# Minibinder variants against a Micrarchaeota dephospho-CoA kinase

An arginine projects from a strand in the binding site of the target, dephospho-CoA kinase from unclassified Candidatus Micrarchaeota. The starting design, a 66-residue minibinder, surrounds it with acidic, aliphatic and aromatic side chains from its first two helices. None of these binders has been made or assayed, and all structures and binding effects are predictions.

Target sequence: MIYGLTGLLGAGKGEVARILVQSARCRVFLMSDELRALMCKRGLKITRVSLQDFATESRRTKGDGFIAESLAKKIGAANARCAVVDGIRNPAEVRVFRRAFGNNFKLVGVVAPLKVRFARARKRGREAEAKTLAAFRESDRREAKSEGFGIAACVKLADATVRNGASLRLLRARVRSILEQDRVLGD

Starting design: SRRRRPRTPAEAERNARLIIRIDQLLDQYERQGGPGVNDLYVEYDLSEDEDDYRRLIRKLERLIAQ

Predicted structure:
Amino acid sequence: MIYGLTGLLGAGKGEVARILVQSARCRVFLMSDELRALMCKRGLKITRVSLQDFATESRRTKGDGFIAESLAKKIGAANARCAVVDGIRNPAEVRVFRRAFGNNFKLVGVVAPLKVRFARARKRGREAEAKTLAAFRESDRREAKSEGFGIAACVKLADATVRNGASLRLLRARVRSILEQDRVLGD
Amino acid sequence: SRRRRPRTPAEAERNARLIIRIDQLLDQYERQGGPGVNDLYVEYDLSEDEDDYRRLIRKLERLIAQ
């Protein structure tokens, strides 16, 4: 089973991935790591600016699903019993993974109210847009509905959704319920 | 109104209870096979204040009653 994670900043995708690793020994694949690997293969220096430029240019010239196509090949070759794909941001990427893996792919939306997500992002403390509520809200709008980033559209496409507006205990229970339904609980 | 002073402990507790109520209603709506549940998850995700929470609660109560 391959679980694709989508969700806005601070929703708890990292925590969901951690629970999947702990409960089902899933191997984690990051879209951002694939982007970096593609750049390294081309001899490109990795900076914040060059990452953004490469991602933008790749989507413009090769399509919004290009990075997902590259990562899907690696996931297929790994042949893991459980995989997690973190960082799915647009519907084209969802279509790539669904085409590649069929019923073995499940898109999981991770959702929480904006101020709950802001409080969590602020606690982690390293994101520039997490400093004030106003900055966080602006960044959130860009990720939810902006061109090139369709996280709200991805949540609409989700096969399962976990709400993370309350407690970690509830989140863990909801993630484990998905694993039980899919019969993927490890050991 | 989008920029608000820090919440008091009472406001924070009230908002947490509203979020739990939304959770319960979404669980119920999804169990009864309610259409468009993923659109409601997007509304939940983008909700930010007590007015949003109460609006979503009223919407869910209407949908469940149908």

That arginine is the target's Arg163. Each variant is built on and compared with the current lead, the best design so far, which is initially the starting design.

## 1. Arg7 to Asp

Mutating Arg7 to Asp has a positive predicted effect. Arginine at this binder loop position holds no lasting contact, whereas aspartate forms a salt bridge with the target's Lys115, the likely source of the gain. This variant becomes the current lead.

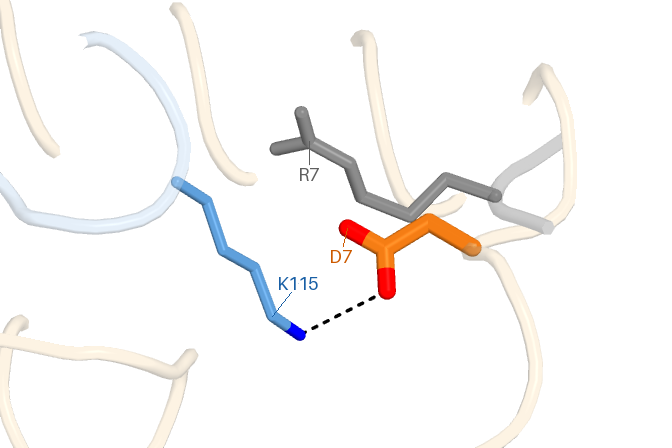
Arg7 to Asp near target Lys115, with the old side chain gray, the new one orange and target residues blue. In every panel, a dashed line is a polar contact in that particular model; only those that persist from model to model count as bonds in the text.

## 2. Asp7 to Trp

For Asp7 to Trp, the predicted effect is neutral. Tryptophan gives up the salt bridge but rests against target Lys115 and Val116, while binder Arg2 and Arg5 gain backbone hydrogen bonds to Lys115. These contacts may compensate for the lost charge pair. Asp7 stays.

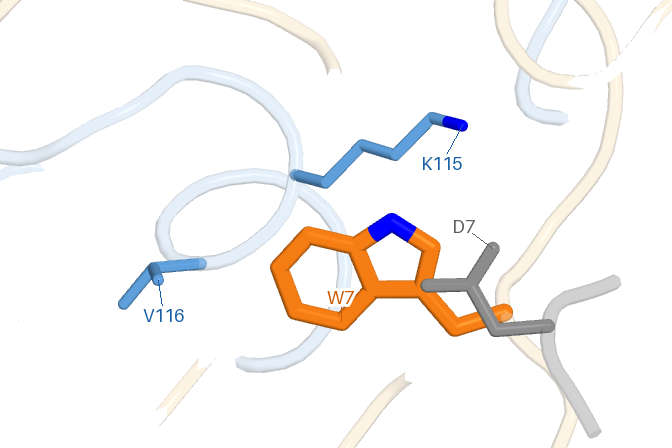
Asp7 to Trp beside target Lys115 and Val116.

## 3. Asp23 to Gln

Changing Asp23 to Gln in the first helix has a strongly negative predicted effect. Aspartate forms salt bridges with target Arg163 and Arg174, but the uncharged amide only grazes Arg163 and Gly165. Binder Ile19 and Tyr44 also lose their hold on Gly165. The mutation is dropped.

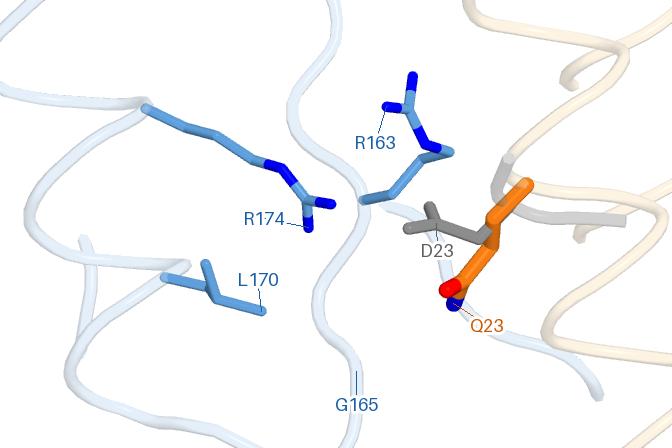
Asp23 to Gln with target Arg163, Gly165, Leu170 and Arg174.

## 4. Asp7 to Pro

The predicted effect of Asp7 to Pro is negative, so the current lead stands. Proline offers no stable contact in place of the salt bridge to target Lys115, which probably accounts for the decline. Binder Tyr53 also comes away from target Pro113.

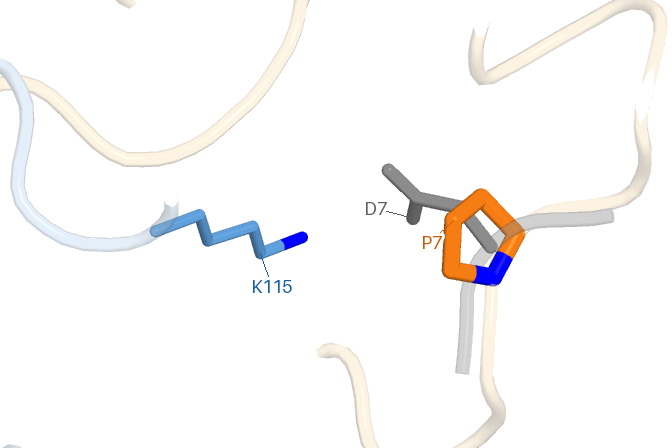
Asp7 to Pro near target Lys115.

## 5. Asp23 to Val

With Asp23 to Val, the predicted effect is strongly negative. The variant cannot be placed reliably on the target, so its contacts are unknown. Valine has no charge to pair with target Arg163 and Arg174, a plausible cause. Asp23 is retained.

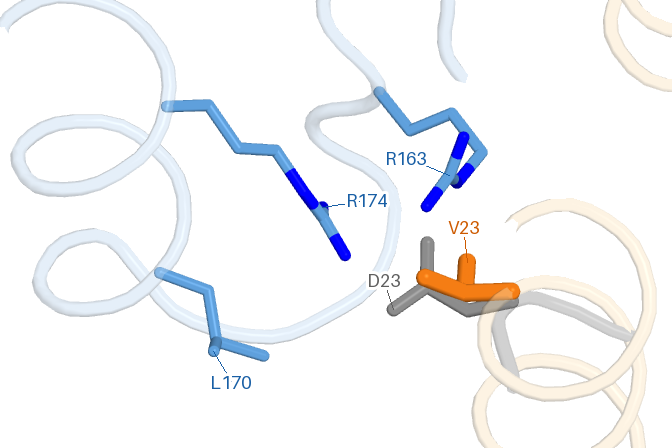
Asp23 to Val, overlaid on the earlier design's pose, with target Arg163, Leu170 and Arg174.

## 6. Leu26 to Tyr

Leu26 to Tyr, in the first helix, has a negative predicted effect and is set aside. Both side chains lie against target Arg163, but binder Asp23 stops packing against that arginine, and binder Glu48 against target Arg137. The phenol may disturb its neighbours, though the contacts give no clear explanation.

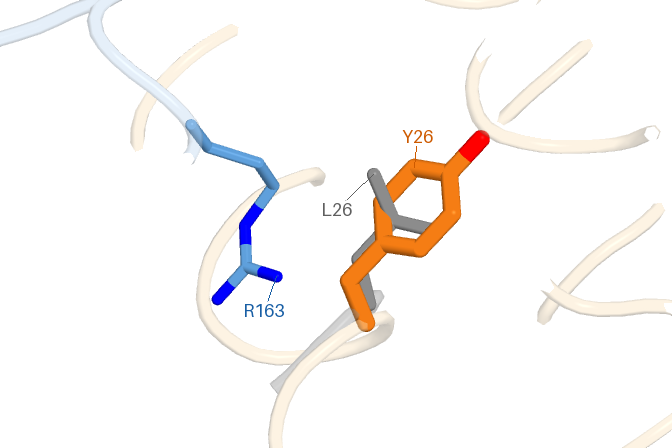
Leu26 to Tyr beside target Arg163.

## 7. Asp45 to Met

The predicted effect of Asp45 to Met, in the second helix, is strongly positive. Aspartate touches target Val111, hydrogen-bonds to the Ala112 backbone and forms a salt bridge with Arg117. Methionine gives up those polar side-chain contacts, keeps a backbone hydrogen bond to Arg117, and nestles among target Leu8, Val111, Ala152 and Val155.

This nonpolar patch probably suits a flexible hydrophobic side chain better than a carboxylate, which is costly to remove from water. The variant becomes the current lead, carrying Asp7 and Met45.

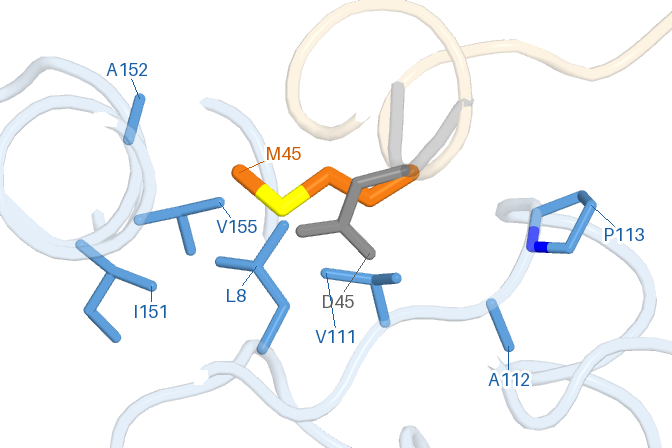
Asp45 to Met among target residues including Leu8, Val111, Ala152 and Val155.

## 8. Arg4 to Asp

Arg4 to Asp is neutral in its predicted effect and is not kept. In the binder's opening loop, arginine only brushes target Arg137, while aspartate forms a salt bridge with it. A charge pair so near the chain's end may be too mobile to add much.

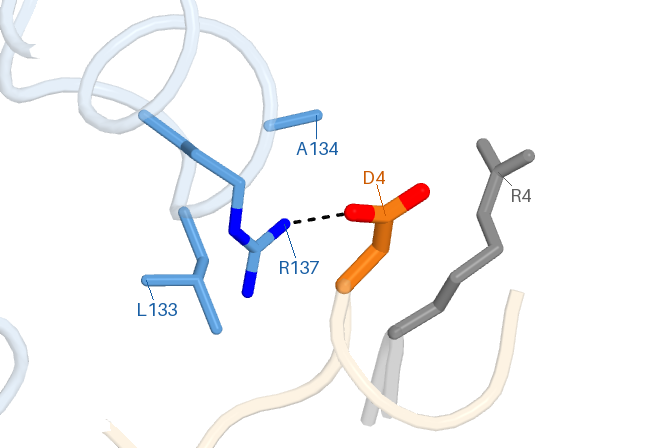
Arg4 to Asp with target Leu133, Ala134 and Arg137.

## 9. Asp23 to Ala

Mutating Asp23 to Ala has a strongly negative predicted effect. The salt bridge to target Arg163 disappears and the binder shifts, leaving alanine in faint contact with target Arg36. Binder Asp27 and Glu30 lose their salt bridges to target Arg174 and Arg163, respectively. Asp23, which stays, appears to help position the whole helix.

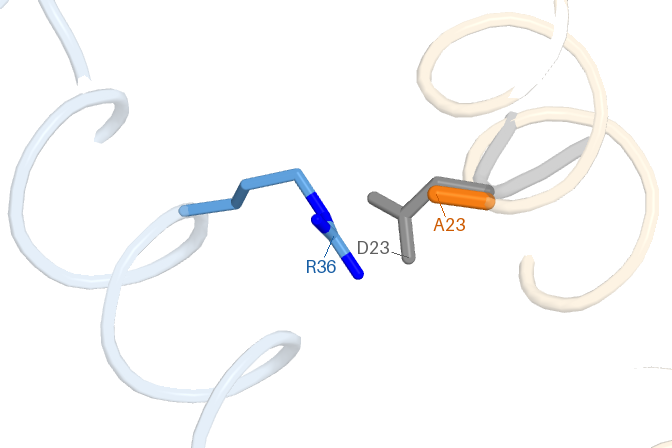
Asp23 to Ala near target Arg36, with the old binder overlaid on the new pose.

## 10. Asp7 to Glu

Asp7 to Glu leaves predicted binding essentially unchanged. Both acids form a salt bridge with target Lys115, suggesting that the loop accommodates either length. The current lead keeps Asp7.

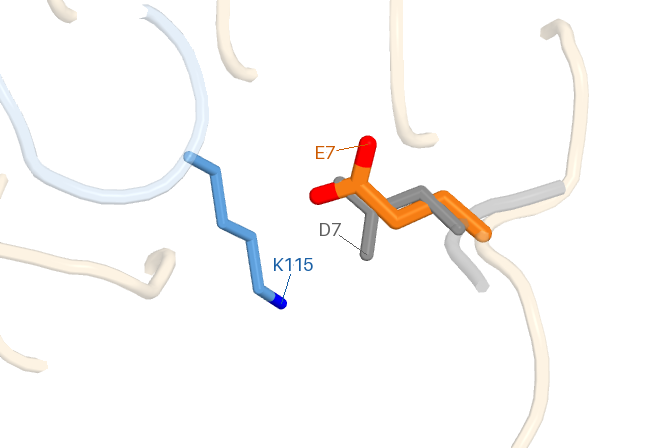
Asp7 to Glu beside target Lys115.

## 11. Tyr41 to Asn

For Tyr41 to Asn, in the second helix, the predicted effect is positive. Asparagine preserves the contact with target Thr161 and the hydrogen bond to Arg163, without a ring pressed against that arginine. Binder Arg2 and Arg5 also gain backbone hydrogen bonds to target Lys115. Less crowding around Arg163 may contribute. Asn41 joins Asp7 and Met45 in the current lead.

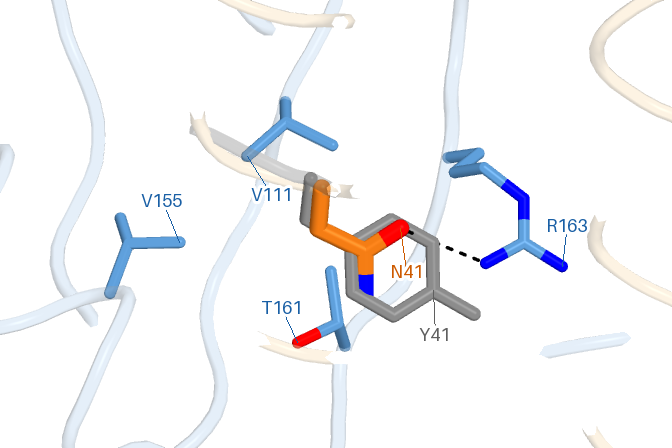
Tyr41 to Asn with target Val111, Val155, Thr161 and Arg163.

## 12. Glu30 to Ile

The predicted effect of Glu30 to Ile, in the first helix, is neutral. A salt bridge to target Arg163 gives way to a glancing contact. Binder Asn41 loses its hydrogen bond to that arginine, while Asp23 gains a backbone one. The helix's remaining acids may be sufficient. Glu30 stays.

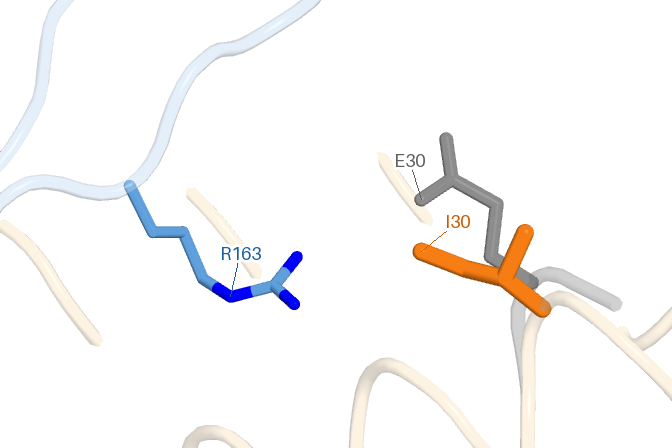
Glu30 to Ile near target Arg163.

## 13. Leu26 to Phe

Changing Leu26 to Phe has no clear predicted effect, and Leu26 remains. The ring leans on target Arg163 as leucine does, although binder Asp23 loses its salt bridge there. The contacts do not explain why this is tolerated when tyrosine, on an earlier lead, is not.

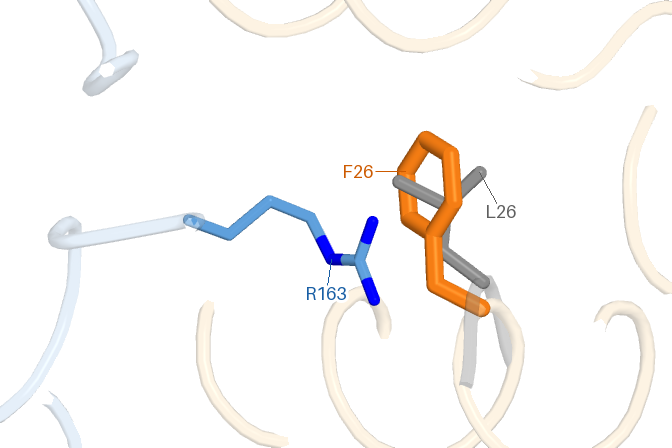
Leu26 to Phe beside target Arg163.

## 14. Val42 to Asp

Val42 to Asp, in the second helix, carries a negative predicted effect. Valine fits against target Ala152, Val155 and Lys156, and aspartate trades this for a salt bridge with Lys156. Binder Arg2 and Arg5 also lose their backbone bonds to target Lys115. Nonpolar packing seems more valuable here than the charge pair, and Val42 stays.

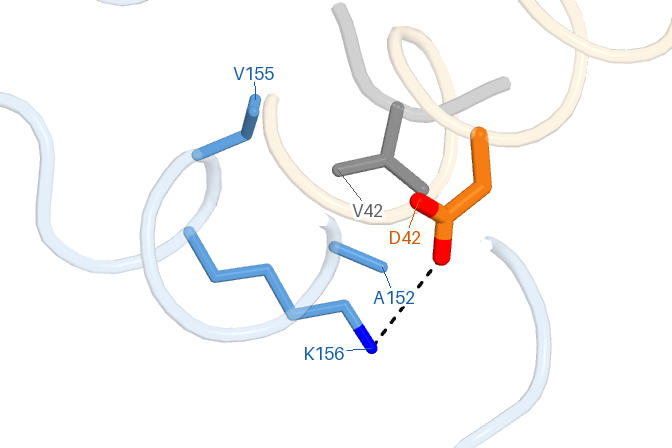
Val42 to Asp with target Ala152, Val155 and Lys156.

## 15. Arg4 to Ser

With Arg4 to Ser, the predicted effect is neutral. Either side chain only skims target Leu133, and a new contact between binder Pro6 and target Phe118 brings no evident benefit. The current lead is unchanged.

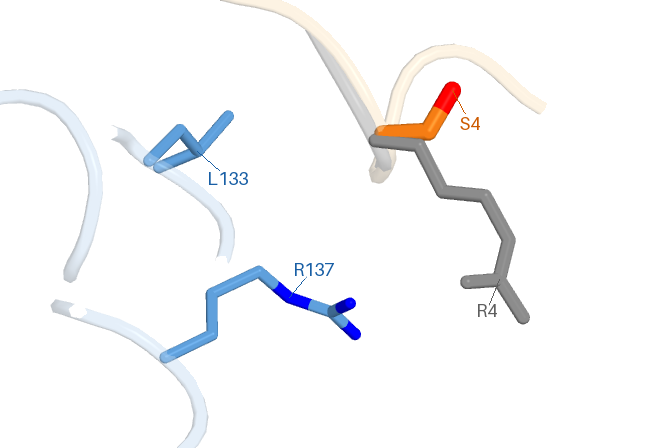
Arg4 to Ser near target Leu133 and Arg137.

## What the target wants from a binder

The best design overall combines Arg7 to Asp, Tyr41 to Asn and Asp45 to Met. Their joint predicted effect relative to the start is strongly positive, and the interface is modelled with confidence.

Final design: SRRRRPDTPAEAERNARLIIRIDQLLDQYERQGGPGVNDLNVEYMLSEDEDDYRRLIRKLERLIAQ

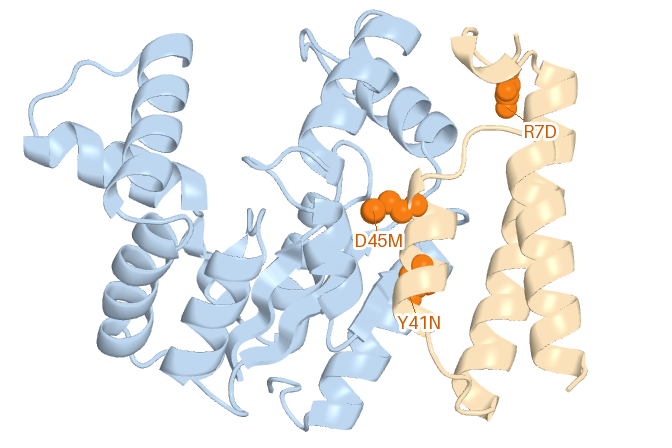
The final complex, with the target pale blue, the binder pale orange and side chains that differ from the start as orange spheres.

The predictions favor an acidic first helix facing target Arg163 and Arg174. Binder Asp23 is the most sensitive position tried, with Gln, Val and Ala all strongly unfavorable, whereas Glu30 can lose its charge. Nearby, binder position 41 favors Asn over Tyr, and position 26 accepts Leu or Phe.

On the second helix, the predictions favor hydrophobic Met45 and Val42 against the target patch formed by Leu8, Val111, Ala152 and Val155. Binder Asn38, Tyr44 and Ser47 hydrogen-bond to the target backbone, but no variant probes their importance. In the opening loop, position 7 does best when it engages target Lys115, through an acid or through tryptophan packing, while position 4 is indifferent to the residues tried.

The choices predicted to weaken binding, and so to avoid, are an uncharged residue at binder position 23, Tyr at 26, Arg or Pro at 7, and Asp at 42 or 45, even though it forms a salt bridge in both places.